The starting design is a 65-residue helical minibinder against a ribbon-helix-helix protein of the CopG family.

Target: MGNKVKTYAVRLLPEIAEFYDQLAESEGIRTSKLFSKILSNHFQSNAVTQQANRIENLVDRLEQRLDDFELKNSLSEKYYEDFSTTYMMLVWLMMKNDATRDEIRSMQSKGTLYAERNFSKQD

Starting design: MTAEELRRRLEEAARRNPNFTISDSFEVLIDAIDEIKREGPPNPAKAVHRVMQATLSFILDHFYS

Computed backbone of the complex, before any changes:
């Protein structure tokens, strides 16, 4: 496993440094390890929040466009079912982000449009 | 705006951006739907349905093939 850890020197106001030294002591770890933990948690939370916000925005924008067209009343029952399945698959794939082939096949079996059918027809 | 034109735009966007994501595909789809609204075709519901199907097909081909 490739592991390139970078070290940075930071200058802290004395009262901030004292606070974190005391916190690290109370947790029984070195202050540098405490900083690594805090920064890793912030990175994970920020990245997840940004992705969730983008996904929510895109879903809202797509729903708005579909509502504006009143598509429910404009399609036959068969086309509306196919449309709804396509919409659900699109949103699910965007939200899942790392769907496996097995998960895709399972979702297709639960009443969504088969990806193979769409691919083989080239429409 | 047709399904074929949307597919071409998705393929070009993915070629230009090696980090192209499913969320980026949605941006392209939303723009295509806005074009259909401006064009005012006789059956806009069918046109929107077709571009959504093309987007799903592209996502499955590009990210899950």
């Amino acid at each position: 496993m490739g592991n390139k850890v970078k070290t940075y020197a930071v200058r802290l106001l004395p009262e901030i440094a004292e606070f974190y030294d005391q916190l690290a002591e109370s947790e029984g770890i070195r202050t540098s390890k405490l900083f690594s933990k805090i920064l890793s948690n912030h990175f994970q939370s920020n990245a997840v929040t940004q992705q969730a916000n983008r996904i929510e925005n895109l879903v809202d924008r797509l729903e708005q466009r579909l509502d504006d067209f009143e598509l429910k009343n404009s399609l036959s029952e068969k086309y509306y079912e196919d449309f709804s399945t396509t919409y659900m698959m699109l949103v699910w794939l965007m939200m899942k982000n790392d769907a496996t082939r097995d998960e895709i096949r399972s979702m297709q079996s639960k009443g969504t449009l088969y990806a193979e059918r769409n691919f083989s027809k080239q429409d | 705006m047709t399904a074929e034109e949307l597919r071409r735009r998705l393929e070009e966007a993915a070629r230009r951006n090696p980090n192209f994501t499913i969320s980026d595909s949605f941006e392209v789809l939303i723009d295509a739907i806005d074009e259909i609204k401006r064009e005012g075709p006789p059956n806009p519901a069918k046109a929107v349905h077709r571009v959504m199907q093309a987007t799903l097909s592209f996502i499955l081909d590009h990210f899950y093939s």

The binder's second helix runs along the target from Arg54 to Phe69, mixing salt bridges with nonpolar packing. Its third helix covers a largely hydrophobic target surface that includes Tyr79, Phe83, Leu90 and Leu93. All structures and effects on binding here come from a prediction model, not from experiments.

## Mutant 1

Binder glutamate 27 goes to glutamine and methionine 52 to valine. Glu27 forms salt bridges with target Arg54 and Arg61, while Met52 lies among target Leu66, Phe83, Tyr87 and Leu90.

The mutant ranks far worse than the start and has no reliable pose. Lost charge pairing, an underfilled pocket or both could be responsible.

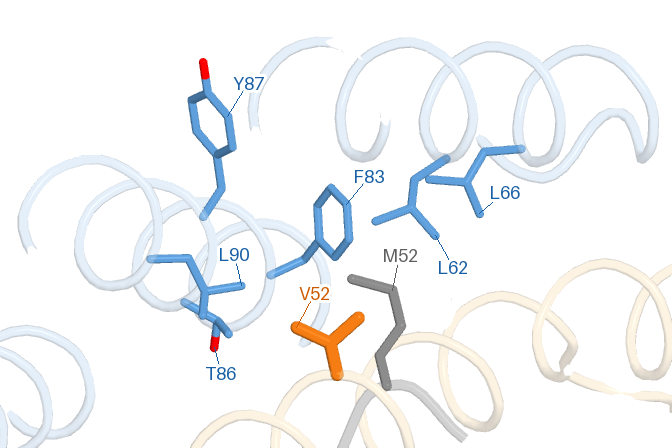
Methionine 52 to valine, with the old side chain gray, the new one orange, and target residues including Leu66, Phe83, Tyr87 and Leu90 blue. Here and below, any dashes link polar atoms that lie close in one sampled model; a bond that most other predictions lack is treated as absent in the text.

## Mutant 2

The swap is aspartate 24 to asparagine, at a binder position that pairs with target Arg54.

The predicted effect is strongly negative, and the binder cannot be placed with confidence. Asparagine is similar in size but neutral, so the charge probably matters.

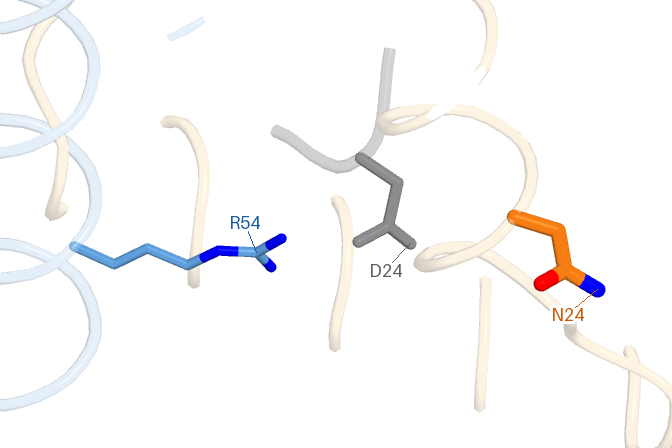
Aspartate 24 to asparagine beside target Arg54, overlaid on the earlier pose.

## Mutant 3

Binder threonine 21 goes to glutamine and tyrosine 64 to tryptophan. Thr21, in a loop, grazes target Arg54. Tyr64 rests on target Leu93, Ala99 and Ile104, and its backbone hydrogen-bonds to target Arg101.

This pair greatly underperforms the start in silico. No dependable pose emerges, so contacts cannot explain the drop.

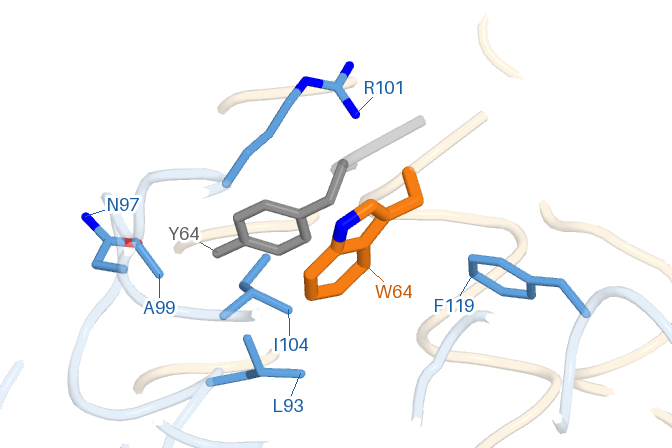
Tyrosine 64 to tryptophan near target Leu93, Ala99 and Ile104, overlaid on the earlier pose.

## Mutant 4

Binder lysine 37 goes to tyrosine. The lysine forms a salt bridge with target Asp68 and leans on target Phe69.

The ranking hardly moves, and the start remains the running best. Tyr37 packs against target Arg65 and hydrogen-bonds to its backbone, which may offset the lost salt bridge.

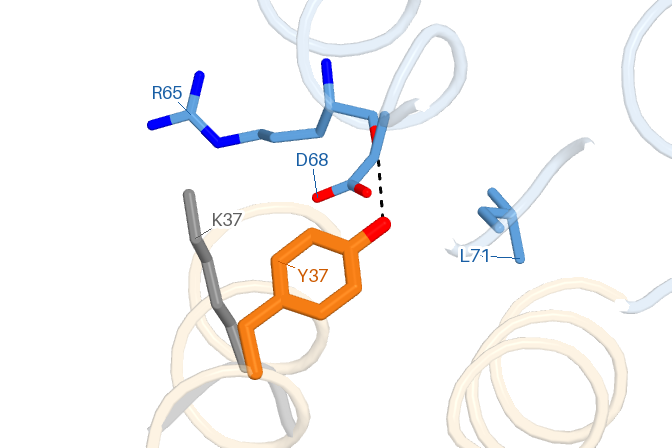
Lysine 37 to tyrosine near target Arg65, Asp68 and Leu71, with the old binder laid onto the new pose.

## Mutant 5

The binder swaps are phenylalanine 26 to valine and glutamate 27 to aspartate. Phe26 touches target Leu58, Leu62, Leu90 and Met94, and Glu27 pairs with target Arg54 and Arg61.

The mutant ranks better and becomes the running best. Asp27 keeps the salt bridges, Val26 retains only target Met94, and binder Ile30 gains target Leu62. A smaller residue at 26 may let the helix settle more comfortably, though neither swap is tested alone.

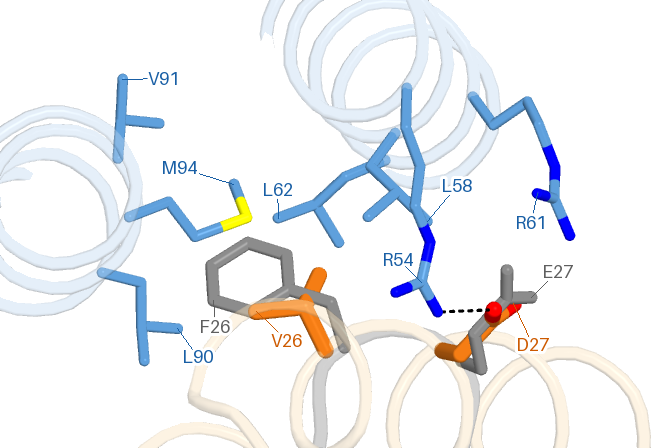
Phenylalanine 26 to valine and glutamate 27 to aspartate, with target Arg54, Leu58, Arg61 and Met94.

## Mutant 6

Binder aspartate 27 returns to glutamate, and lysine 46 goes to leucine. Asp27 pairs with target Arg54 and Arg61, while Lys46 lies against target Tyr79.

The predicted effect is positive, so the running best now carries Val26 and Leu46 with the original Glu27. Both swapped positions keep their partners. Leucine may suit the aromatic ring better, or glutamate may reach the arginines more easily, but the contacts do not decide it.

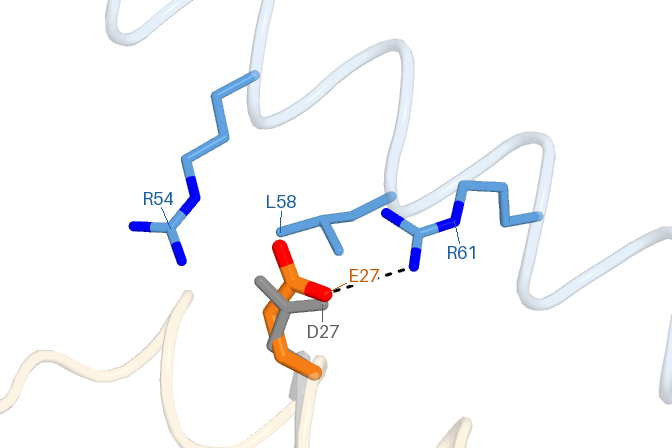
Aspartate 27 to glutamate, with target Arg54, Leu58 and Arg61.

## Mutant 7

Binder histidine 49 goes to phenylalanine and aspartate 61 to arginine. His49 sits among target Leu75, Tyr79, Asp82 and Phe83, whereas Asp61 has no lasting target contact.

The result is level with the running best, and neither swap is kept. Phe49 holds the same neighbors except Leu75, and the new arginine finds no steady partner. A ring of similar size seems an adequate substitute.

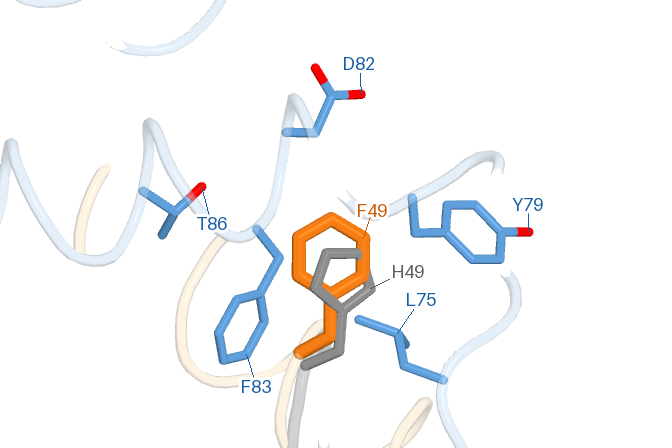
Histidine 49 to phenylalanine among target Leu75, Tyr79, Asp82 and Phe83.

## Mutant 8

Binder serine 23 goes to leucine. The serine touches only target Arg54.

This mutant outperforms the running best in silico and replaces it. Leu23 keeps Arg54 and also reaches target Ile55, Leu58 and Met94. Covering this nonpolar patch probably explains the gain, which comes even though binder Tyr64 loses its backbone hydrogen bond to target Arg101.

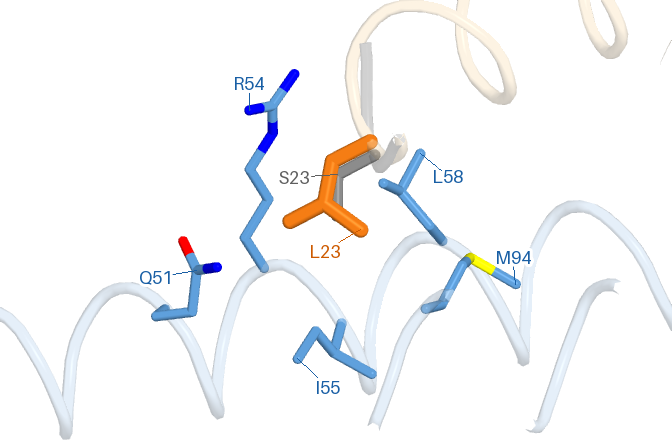
Serine 23 to leucine, with target Arg54, Ile55, Leu58 and Met94.

## Mutant 9

The swap is leucine 60 to glutamate, where the binder's third helix meets target Ile104.

It ranks worse and is set aside. Glu60 still touches Ile104 and adds a hydrogen bond to target Gln108, but binder His49 loses target Leu75 and Tyr79. The new bond may not repay the cost of placing a charge against a nonpolar surface.

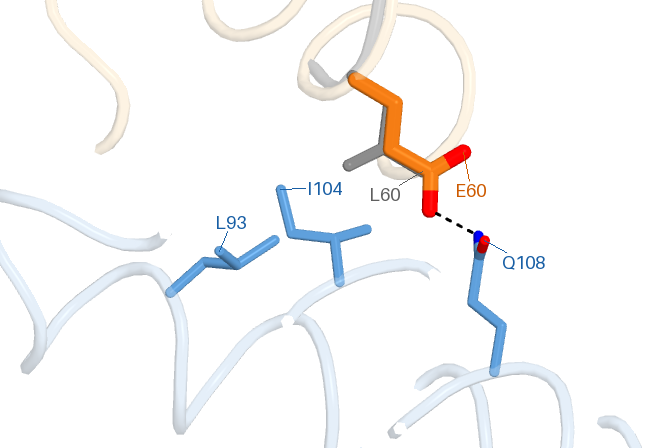
Leucine 60 to glutamate near target Leu93, Ile104 and Gln108.

## Mutant 10

Binder isoleucine 30 goes to valine. Ile30 lies against target Arg61, Leu62 and Arg65.

The predicted effect is neutral, and Ile30 stays. Val30 gives up Arg61 but holds Leu62 and Arg65, suggesting that the shorter branched side chain supplies the packing that matters.

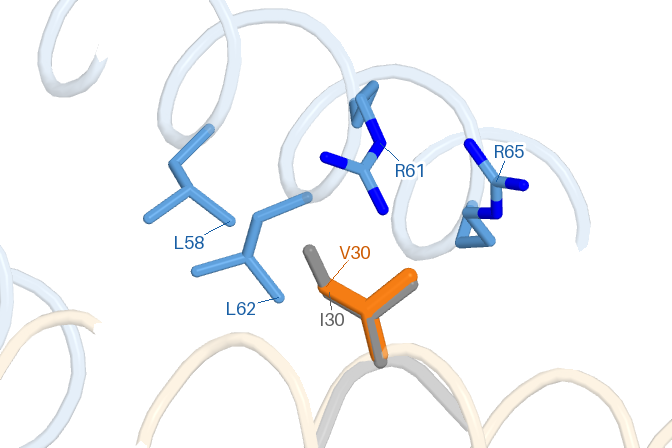
Isoleucine 30 to valine, with target Arg61, Leu62 and Arg65.

## Mutant 11

Binder aspartate 24 goes to tyrosine and histidine 49 to arginine. Asp24 pairs with target Arg54, and His49 contacts target Leu75, Tyr79, Asp82 and Phe83.

Against the running best, this ranks far worse, with no trustworthy pose. Mutant 2 suggests that losing the charge at 24 could be enough, so the effect of Arg49 remains unknown.

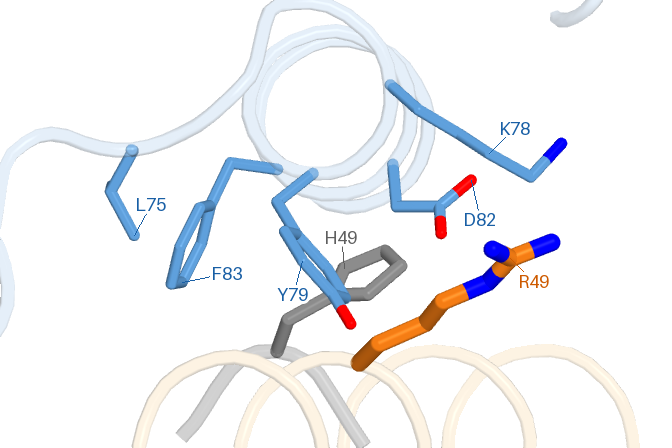
Histidine 49 to arginine among target Leu75, Tyr79, Asp82 and Phe83.

## Mutant 12

The binder swaps are isoleucine 36 to glutamate and alanine 45 to leucine. Ile36 touches target Phe69, and Ala45 sits against target Ser74 and Leu75.

The mutant underperforms in silico by a wide margin. Leu45 adds target Leu71, but Glu36 has no stable contact. Binder Ile30, Ile33 and Leu46 lose target Leu62, Phe69 and Tyr79, respectively. The glutamate may disrupt the nonpolar cluster around Phe69, or the leucine may wedge the surfaces apart.

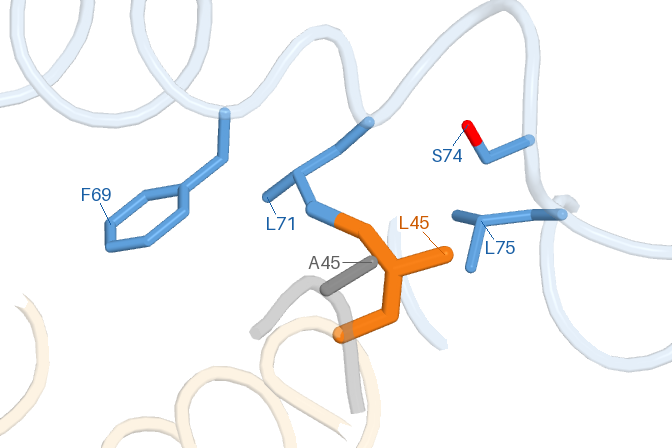
Alanine 45 to leucine near target Phe69, Leu71, Ser74 and Leu75.

## Mutant 13

Binder leucine 29 goes to phenylalanine and leucine 60 to isoleucine. Leu29 only brushes target Leu62 and Leu90, while Leu60 rests on target Ile104.

The predicted effect is negative. Phe29 now packs against those target leucines and Ile60 keeps Ile104, but binder Ile36, His49 and Met52 lose target Phe69, Leu75 and Leu66, respectively. Added bulk at 29 or altered branching at 60 may disturb the fit elsewhere.

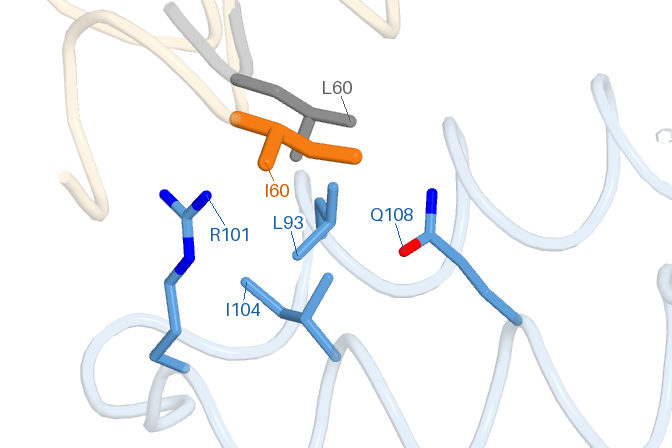
Leucine 60 to isoleucine near target Leu93, Ile104 and Gln108.

## Mutant 14

Binder aspartate 34 goes to glutamate and tyrosine 64 to glutamine. Asp34 forms a salt bridge with target Arg65, and Tyr64 covers target Leu93, Ala99 and Ile104.

The pair ranks about the same as the running best and is not carried forward. Glu34 touches Arg65 without the salt bridge, Gln64 only skims Ala99 and Ile104, and binder Glu27 loses its bridge to target Arg61. These interactions appear dispensable in this setting.

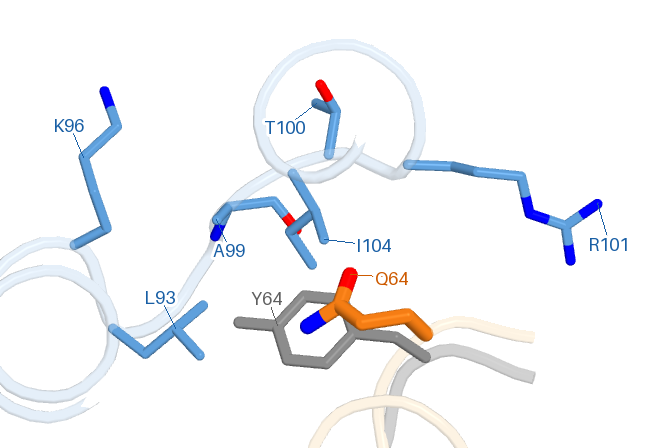
Tyrosine 64 to glutamine near target Leu93, Ala99 and Ile104.

## Mutant 15

The binder swaps are isoleucine 30 to tryptophan and histidine 49 to tryptophan. Ile30 meets target Arg61, Leu62 and Arg65, and His49 meets target Leu75, Tyr79, Asp82 and Phe83.

A large negative effect is predicted, and the binder's placement is uncertain. Either tryptophan could be too bulky for its site.

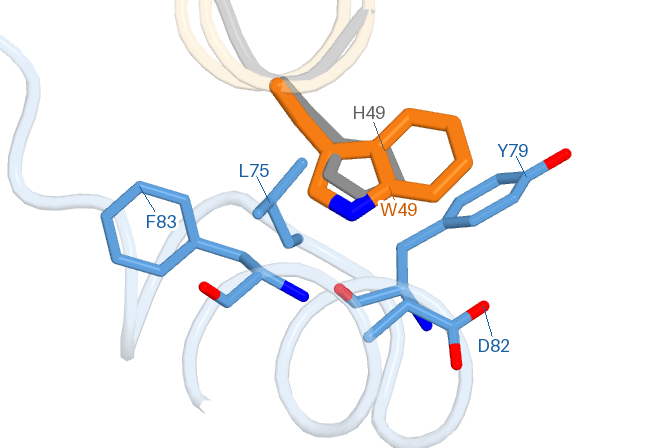
Histidine 49 to tryptophan among target Leu75, Tyr79, Asp82 and Phe83, overlaid on the earlier pose.

## Mutant 16

Binder isoleucine 30 goes to tryptophan and proline 44 to tryptophan. Ile30 contacts target Arg61, Leu62 and Arg65, while Pro44, early in the third helix, touches target Phe69.

The mutant ranks far worse than the running best and yields no reliable pose. Sharing Trp30 with mutant 15 points to crowding there, although that swap never appears alone.

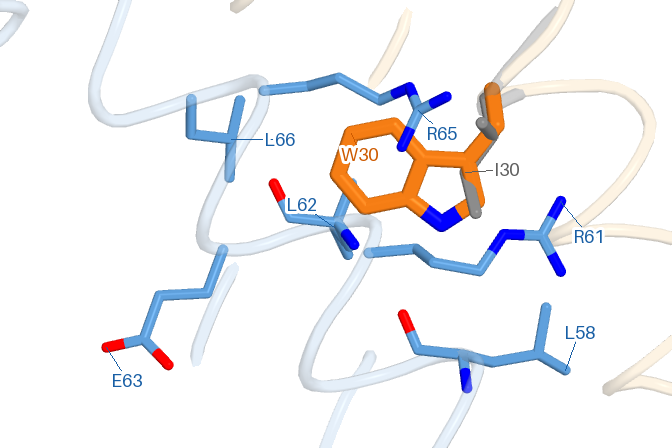
Isoleucine 30 to tryptophan near target Arg61, Leu62 and Arg65, overlaid on the earlier pose.

## The overall best

Mutant 8 leads the series and ranks far better than the start, with a confidently predicted interface. It carries serine 23 to leucine, phenylalanine 26 to valine and lysine 46 to leucine.

Final design: MTAEELRRRLEEAARRNPNFTILDSVEVLIDAIDEIKREGPPNPALAVHRVMQATLSFILDHFYS

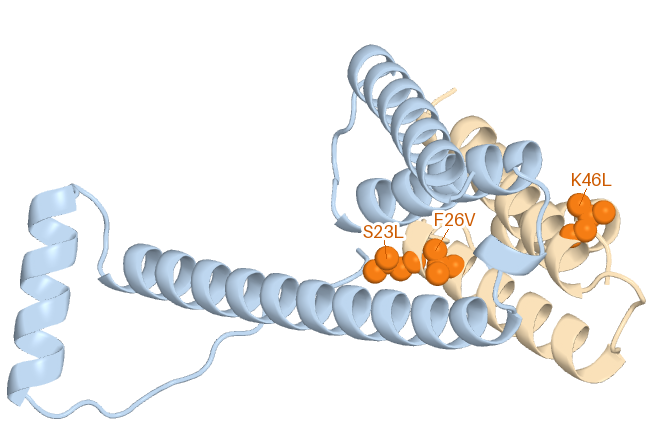
The final complex, with the target pale blue, the binder pale orange and the side chains that differ from the start as orange spheres.

## What this target wants

The predictions favor acidic binder residues facing target Arg54. The evidence is clearest for Asp24, while position 27 forms its salt bridges with either aspartate or glutamate. Next to these, leucine is favored over serine at 23, where it reaches target Ile55, Leu58 and Met94. Binder Val26 and Leu46 also belong to better-ranked designs, though each arrives with another swap.

Much of the remaining modelled interface is nonpolar. It uses isoleucine or valine at binder position 30, binder Ile33, Ile36, Pro44 and Val48 around target Phe69, a modest ring at binder position 49 beside target Tyr79 and Phe83, and binder Met52 and Leu56 around target Leu90. Binder positions 34, 37 and 64 accept some change.

The predictions disfavor neutralizing binder Asp24 or placing glutamate at 60. With less certainty, because the swaps come in pairs, they also argue against neutralizing 27, shortening 52, charging 36, or adding bulk at 29, 30, 45 or 64.